User: Which surface does this 69-residue minibinder cover on its target, a thioesterase domain-containing protein from Enterococcus?

Target: MDLLQHLGIKILKATQDQVELTLKITEIHHQPYGYLHGGINGVLIETACSIGANSYLKDPHYAVGVDLQVSHLNKASSGTLRVIAKPNKVGQTLHFWEATILLDDQTIIATGHCTLLIK

Starting binder: DDDTYTIDEYTQIIYDDFGDEVEIEWGVDEDGVISLLVSYPSRGSRLTYRMFFAFENGRLRIREVERVS

The predicted pose of the binder on its target:
Amino acid sequence: MDLLQHLGIKILKATQDQVELTLKITEIHHQPYGYLHGGINGVLIETACSIGANSYLKDPHYAVGVDLQVSHLNKASSGTLRVIAKPNKVGQTLHFWEATILLDDQTIIATGHCTLLIK
Amino acid sequence: DDDTYTIDEYTQIIYDDFGDEVEIEWGVDEDGVISLLVSYPSRGSRLTYRMFFAFENGRLRIREVERVS
């Protein structure tokens, strides 16, 4: 069972320079009071950064997230999220990626960064 | 798989990943937490990360990475 499939996360773009995901908010994403669960922001940011890091790699190598930092800036309850991730530094052993989540391509609801270790 | 490295290994990883223009500074705070400040030129300014480590069996595991600038 793929977490992305369960959550309805779609990949819009996956290149070495930029990763974009989208998610239509539904009740499955809500915390008990009807707002988007903050954990969804974490999943989106780590997923986007991980796709980006792995786009540099060939089997059997893969990137493992070792640190995730998320700032939750605005609440959301409905609408469509777009996640944009870009690399700050692409190393042979370490990757540093940052991402932003937009609601309806207008409001920044979260930002974050992910550090990944190449295996 | 083991995601740990010694101080010397992390130092080499950082130079290999960032190149010769990187500036690093190892530190230890009053609680004994080992950290590494990594600063490098990026687009006319400097990007700086501070990495914090757990210390186990003579080896370091990344436990937090902070963007300083």
């Amino acid at each position: 069972m793929d977490l992305l499939q369960h959550l309805g996360i779609k990949i819009l773009k996956a290149t070495q320079d930029q990763v974009e995901l989208t998610l239509k908010i539904t009740e499955i994403h809500h915390q008990p009071y009807g707002y988007l669960h903050g954990g969804i922001n974490g999943v989106l940011i780590e997923t986007a950064c991980s796709i980006g890091a792995n786009s540099y790699l060939k089997d059997p190598h893969y990137a493992v997230g070792v640190d995730l930092q998320v700032s939750h800036l605005n609440k959301a309850s409905s609408g469509t999220l777009r996640v944009i991730a870009k690399p700050n530094k692409v190393g042979q052993t370490l990757h540093f990626w940052e991402a932003t989540i937009l609601l309806d391509d207008q409001t920044i609801i979260a930002t974050g960064h992910c550090t990944l270790l190449i295996k | 798989d083991d995601d740990t490295y010694t101080i010397d290994e992390y130092t080499q990883i950082i130079y290999d990943d960032f190149g010769d223009e990187v500036e690093i500074e190892w530190g230890v705070d009053e609680d004994g937490v080992i950290s590494l400040l990594v600063s490098y030129p990026s687009r006319g300014s400097r990007l700086t990360y501070r990495m914090f480590f757990a210390f186990e069996n003579g080896r370091l595991r990344i436990r937090e990475v902070e963007r300083v600038s």

Advisor: It covers several strands and an adjoining loop, where the target's hydrophobic Val66, Leu94, Phe96 and Leu117 lie among polar residues such as Asp67, Asn88 and Lys89. All structures and binding outcomes here are computed, not measured. Each step mutates the parent sequence, meaning the best binder so far.

User: What does p.Tyr40Leu do in the binder's second strand?

Advisor: The modelled interaction is essentially unchanged, so the parent sequence stays. Leucine loses tyrosine's hydrogen bond to the backbone of target Asn88 but still rests against target Lys89. That bond may be dispensable, or offset by a new backbone bond from binder Pro41 to the same lysine.

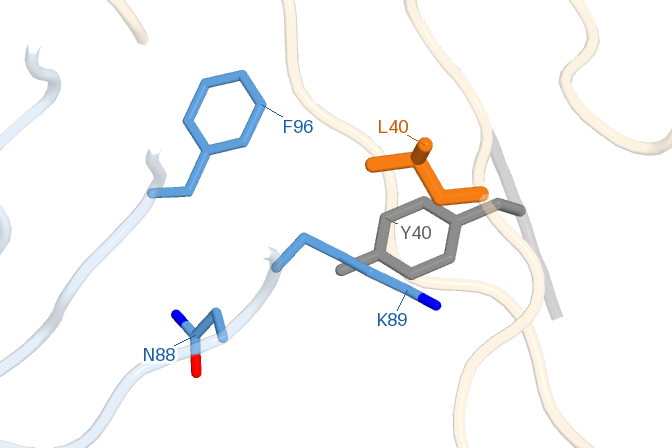
The p.Tyr40Leu site, with the old side chain gray, the new one orange, and target Asn88, Lys89 and Phe96 blue. Throughout, dashed lines are the polar contacts of just the one model drawn; a bond that most other predictions lack is treated as absent in the text.

User: What about p.Asp3Trp, p.Asp17Trp, p.Phe18Trp and p.Val65Trp together?

Advisor: They are predicted to diminish binding sharply, and no reliable complex emerges. In the parent sequence, Asp17 on the helix hydrogen-bonds to the backbone of target Gln92, Thr93 and Leu94. Tryptophan cannot replace that carboxylate, although any of these bulky substitutions could contribute.

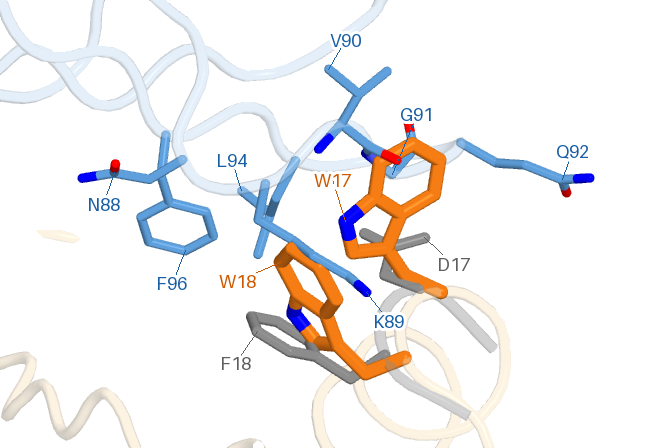
Mutations p.Asp17Trp and p.Phe18Trp, overlaid on the parent pose near target Lys89, Gln92, Leu94 and Phe96.

User: And p.Phe18Trp alone, in the helix?

Advisor: It underperforms badly in silico, with no dependable placement on the target. Binder Phe18 normally nestles against target Lys89 and Phe96, and the larger indole may not fit there.

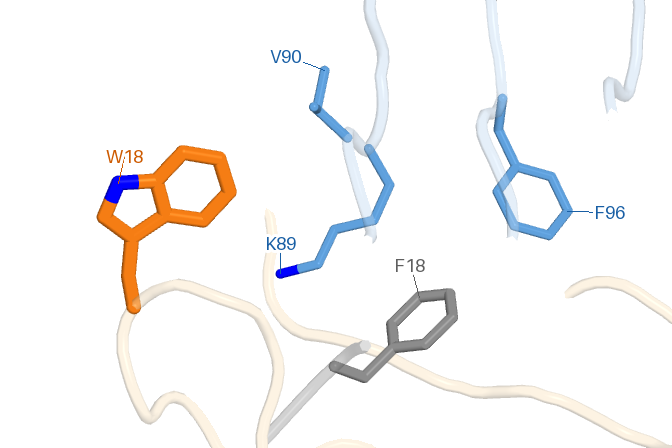
Mutation p.Phe18Trp on the parent pose, beside target Lys89, Val90 and Phe96.

User: How does p.Phe18Asp fare?

Advisor: The modelled interaction gets much weaker, and the docking becomes uncertain. A negative charge might seem suited to target Lys89, but this site probably needs a nonpolar partner for the lysine's hydrocarbon stem and target Phe96.

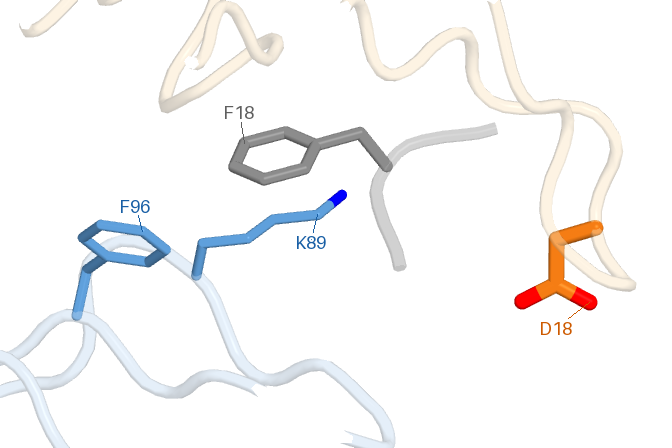
Mutation p.Phe18Asp on the parent pose, with target Lys89 and Phe96.

User: What comes of p.Tyr5Arg, p.Phe18Ile, p.Ile62Leu and p.Glu64Thr?

Advisor: This step underperforms in silico. In the binder's opening loop, Arg5 loses tyrosine's contact with target Leu117, while binder Ile18 and Leu62 keep their predecessors' partners. The binder shifts and gains polar contacts, including a salt bridge from its Arg43 to target Glu98, but these apparently fail to repay the lost packing.

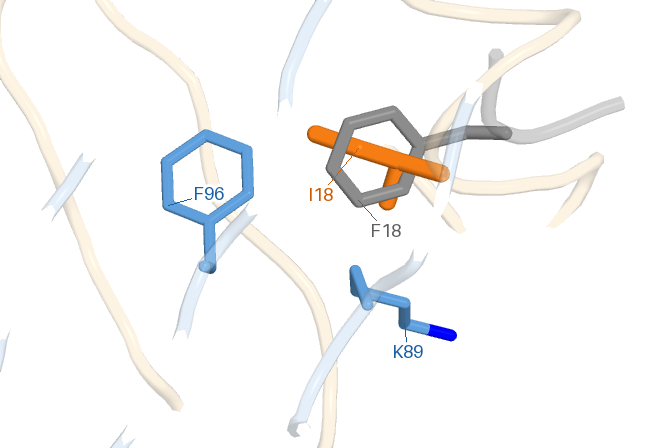
The p.Phe18Ile site beside target Lys89 and Phe96.

User: And p.Asp2Gln, p.Tyr5Trp, p.Phe18Val and p.Glu64Asn?

Advisor: The set is predicted to diminish binding greatly. Binder residue 2 loses its backbone hydrogen bond to target Lys119, and neither Val18 nor Val65 of the binder reaches target Phe96. Those losses may outweigh the contact binder Trp5 adds with target Thr93.

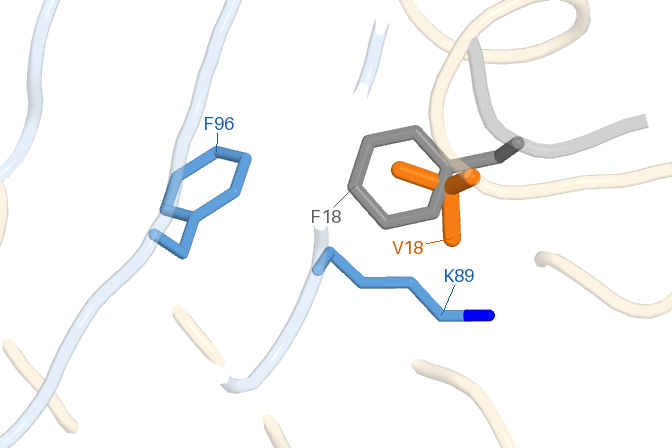
Target Lys89 and Phe96 around p.Phe18Val.

User: What does p.Ile62Arg do in the fourth strand?

Advisor: It makes the modelled interaction far weaker, leaving no trustworthy pose. Binder Ile62 lies against target Val66, a hydrophobic pairing that a long, charged side chain probably disrupts.

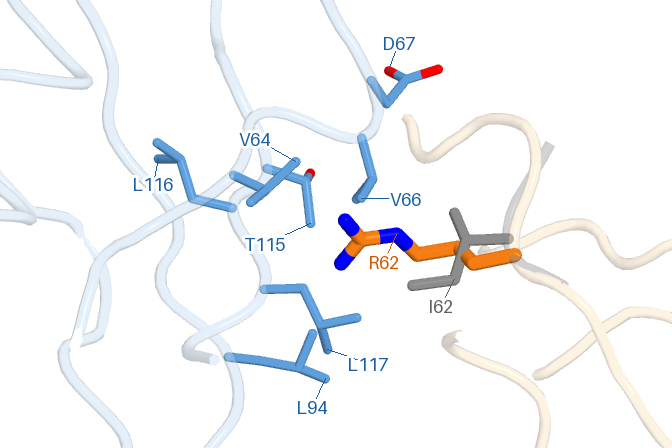
Mutation p.Ile62Arg on the parent pose, near target Val64, Val66, Leu94 and Leu117.

User: How about p.Tyr5Ile, p.Tyr49Ile, p.Glu64His and p.Val65His?

Advisor: The variant underperforms severely in silico and cannot be placed with confidence. Binder Tyr49, in the third strand, normally hydrogen-bonds to target Asn88 and joins binder Val65 against target Phe96. Isoleucine cannot make that bond, and histidine may pack poorly, but their effects are not separable.

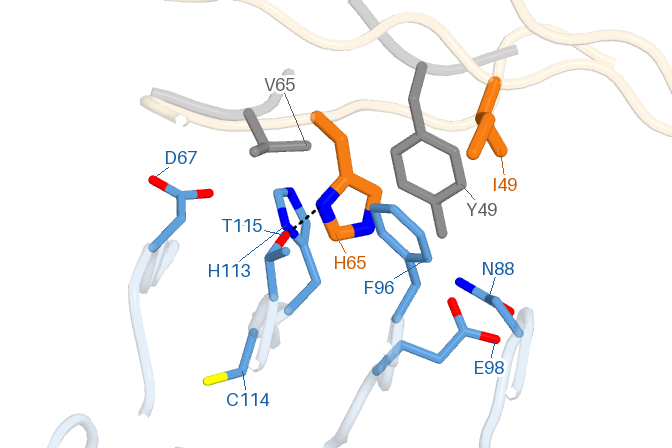
Mutations p.Val65His and p.Tyr49Ile with target Asp67, Asn88, Phe96 and Thr115.

User: What follows from p.Asp3Tyr, p.Tyr5Leu, p.Tyr40Lys and p.Val65His?

Advisor: The modelled interaction gets much weaker, with no convincing arrangement of the chains. The mutations remove the acid paired with target Lys119, put a positive charge near target Lys89 and again replace binder Val65. Any of these could hurt.

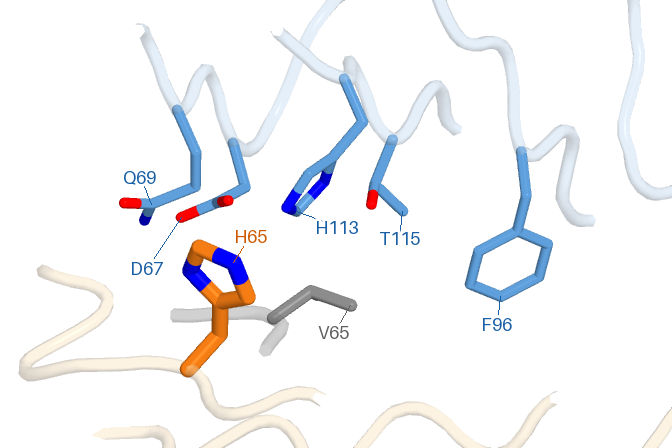
Mutation p.Val65His on the parent pose, near target Asp67, Phe96 and Thr115.

User: And p.Asp3Val, p.Tyr40Phe, p.Ile62Val and p.Glu66Ser?

Advisor: Together they are predicted to diminish binding steeply, so the starting binder remains the parent sequence. The groups that bond to target Lys119 and Asn88 from binder positions 3 and 40 disappear, and the side chain facing target Val66 shrinks. Without a reliable structure, the cause stays unclear.

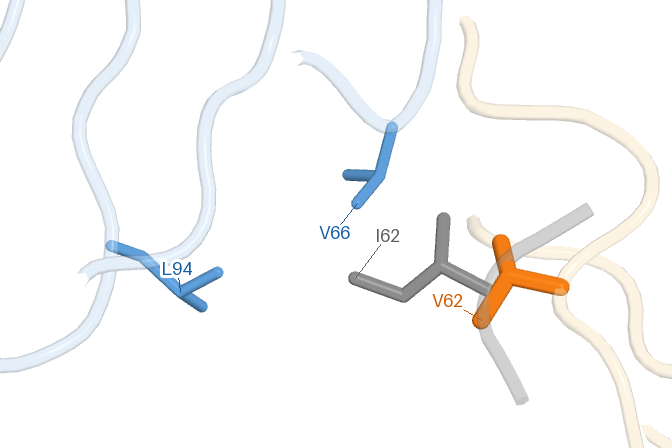
Mutation p.Ile62Val on the parent pose, beside target Val66 and Leu94.

User: What about p.Asp3Val, p.Phe18Val, p.Leu47Arg and p.Arg67Leu?

Advisor: This variant outperforms in silico and becomes the parent sequence. Binder Val3 gives up the salt bridge to target Lys119 and settles against target Val64, Val66 and Leu117. Binder Leu67 likewise trades a salt bridge with target Glu98 for packing against that residue and target His113. Binder Arg47 still touches target Asn88, while Val18 loses target Phe96. The added nonpolar contact plausibly helps, though no single mutation can take the credit.

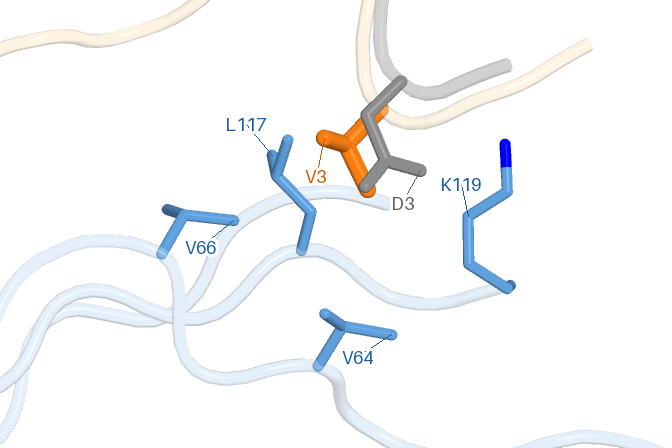
The p.Asp3Val site with target Val64, Val66, Leu117 and Lys119.

User: From there, what do p.Arg47Tyr, p.Tyr49Ser, p.Arg63Gln and p.Val65Arg do?

Advisor: They weaken the modelled interaction drastically, and no credible pose remains. Serine removes the binder's ring at position 49, while arginine may crowd the spot where binder Val65 meets target Asp67 and Thr115, despite the nearby negative charge.

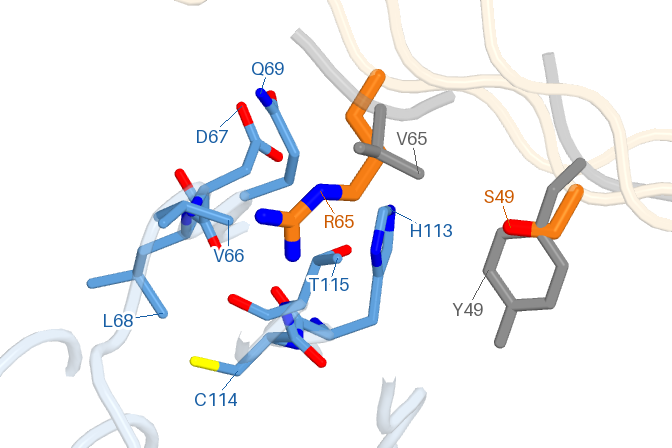
Mutations p.Val65Arg and p.Tyr49Ser on the parent pose, with target Asp67, Gln69, His113 and Thr115.

User: And p.Val18Phe?

Advisor: This reversion is predicted to boost binding and is carried forward. The ring reaches target Phe96 again as well as Lys89. Binder Ile13 regains target Leu94, binder Val65 regains target Phe96, and binder Arg47 bonds to the backbone of target Asn88. The earlier gain therefore probably comes despite valine at position 18, showing how a favorable group can hide a costly mutation.

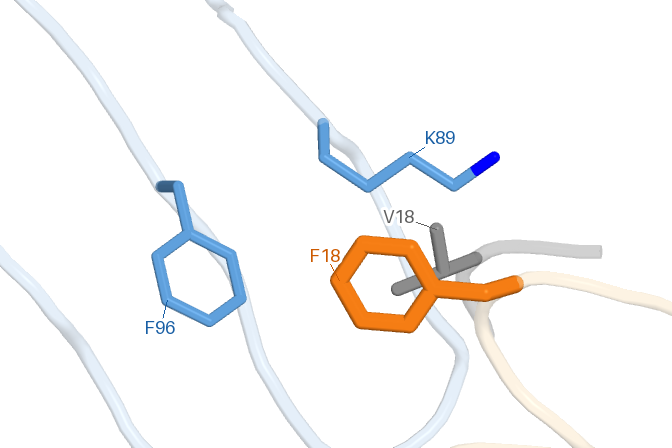
The p.Val18Phe site next to target Lys89 and Phe96.

User: How do p.Val3Leu, p.Tyr5Phe, p.Arg47Val and p.Glu66Ala fare?

Advisor: They perform about equally in silico, leaving the parent sequence in place. Binder Leu3 and Phe5 maintain contact with target Leu117, while hydrogen bonds from binder positions 5 and 47 to target Lys119 and Asn88 vanish. Those bonds seem to matter little, unless the other changes compensate.

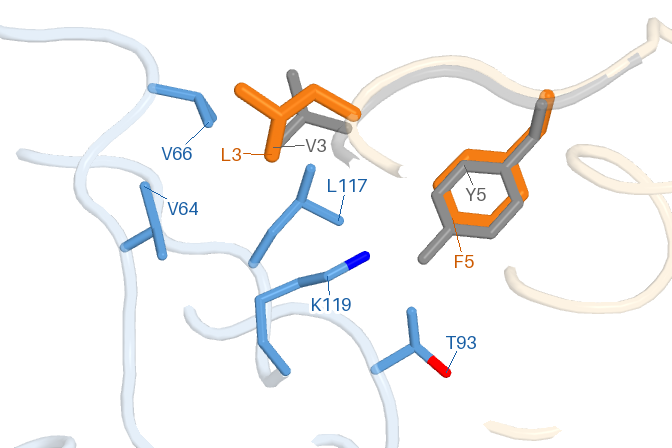
Mutations p.Val3Leu and p.Tyr5Phe near target Val64, Val66, Leu117 and Lys119.

User: What happens with p.Ile13Met, p.Phe18Gly, p.Arg63Asn and p.Glu64Arg?

Advisor: The modelled interaction gets far weaker. On the binder's helix, Met13 keeps target Thr93 but loses Leu94, and Gly18 only grazes target Lys89. Binder Asp17 also loses its bond to the backbone of target Leu94. Glycine removes the aromatic ring and may loosen the helix, though it is not tested alone.

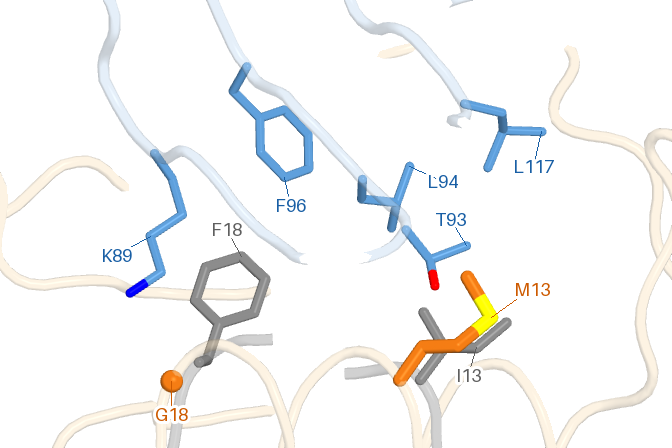
Mutations p.Ile13Met and p.Phe18Gly with target Lys89, Thr93, Leu94 and Phe96.

User: What about p.Tyr40Phe, p.Arg43Asn, p.Arg47Ile and p.Ile62Val?

Advisor: The combination is predicted to boost binding and becomes the parent sequence. Binder Phe40 and Ile47 forgo hydrogen bonds to the backbone of target Asn88 but lie against that residue, and the ring also meets target Lys89 and Phe96. Binder Val62 retains target Val66, Asn43 has no lasting partner, and binder Asp1 picks up target Tyr62.

Better packing around target Asn88 may explain the gain, although some contacts elsewhere are lost. Both p.Tyr40Phe and p.Ile62Val also belong to an earlier, much weaker variant, so the accompanying residues evidently matter.

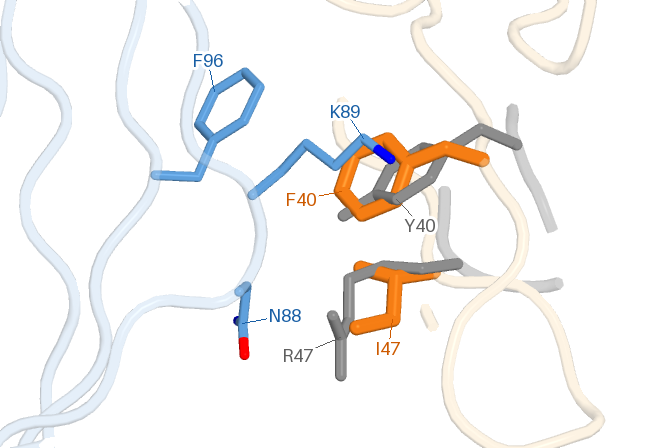
Mutations p.Tyr40Phe and p.Arg47Ile beside target Asn88, Lys89 and Phe96.

User: And p.Glu64Pro, in the fourth strand?

Advisor: It underperforms heavily in silico and is not kept. Either side chain only brushes target Asp67 and Gln69, and binder Asp1 loses target Tyr62, which hardly explains so large a drop. Proline may distort the strand next to binder Val65, which makes a backbone hydrogen bond to target Asp67.

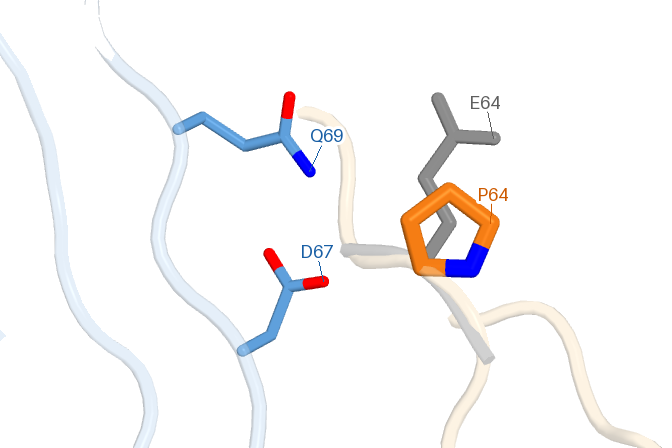
The p.Glu64Pro site with target Asp67 and Gln69.

User: Which design is best overall?

Advisor: It is the one carrying p.Asp3Val, p.Tyr40Phe, p.Arg43Asn, p.Leu47Ile, p.Ile62Val and p.Arg67Leu relative to the start. It far outperforms the starting binder in silico, with a confidently predicted interface.

Its sequence: DDVTYTIDEYTQIIYDDFGDEVEIEWGVDEDGVISLLVSFPSNGSRITYRMFFAFENGRLRVREVELVS

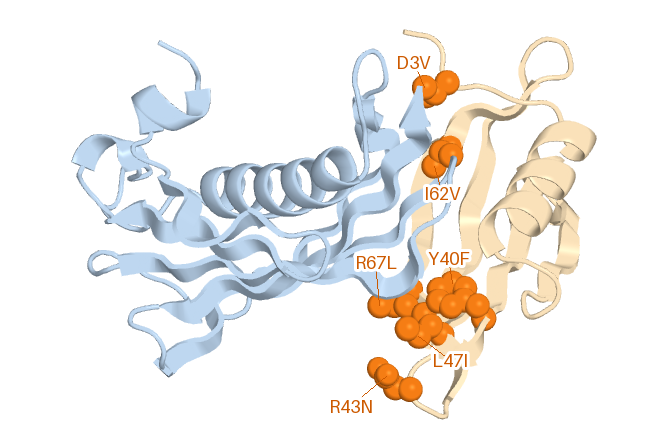
The whole final complex, with the target pale blue, the binder pale orange and side chains that differ from the start as orange spheres.

User: What does this target want from a binder?

Advisor: The predictions favor an aromatic cluster around target Asn88, Lys89 and Phe96. Binder Phe18 has the clearest support, beating tryptophan, aspartate and valine in single comparisons, and Phe40 and Tyr49 complete the cluster. They also favor aliphatic binder residues: valine at 3 and valine or isoleucine at 62 against target Val66, valine at 65 against target Thr115, and leucine at 67 against target His113. Binder Asp17 supplies hydrogen bonds to the backbone of target residues 92 to 94. Most of these preferences rest on grouped mutations and are less certain.

On the binder, the predictions argue against replacing Phe18, putting arginine at 62 or placing proline at 64, and more tentatively against bulky residues at 65 or losing the ring at 49.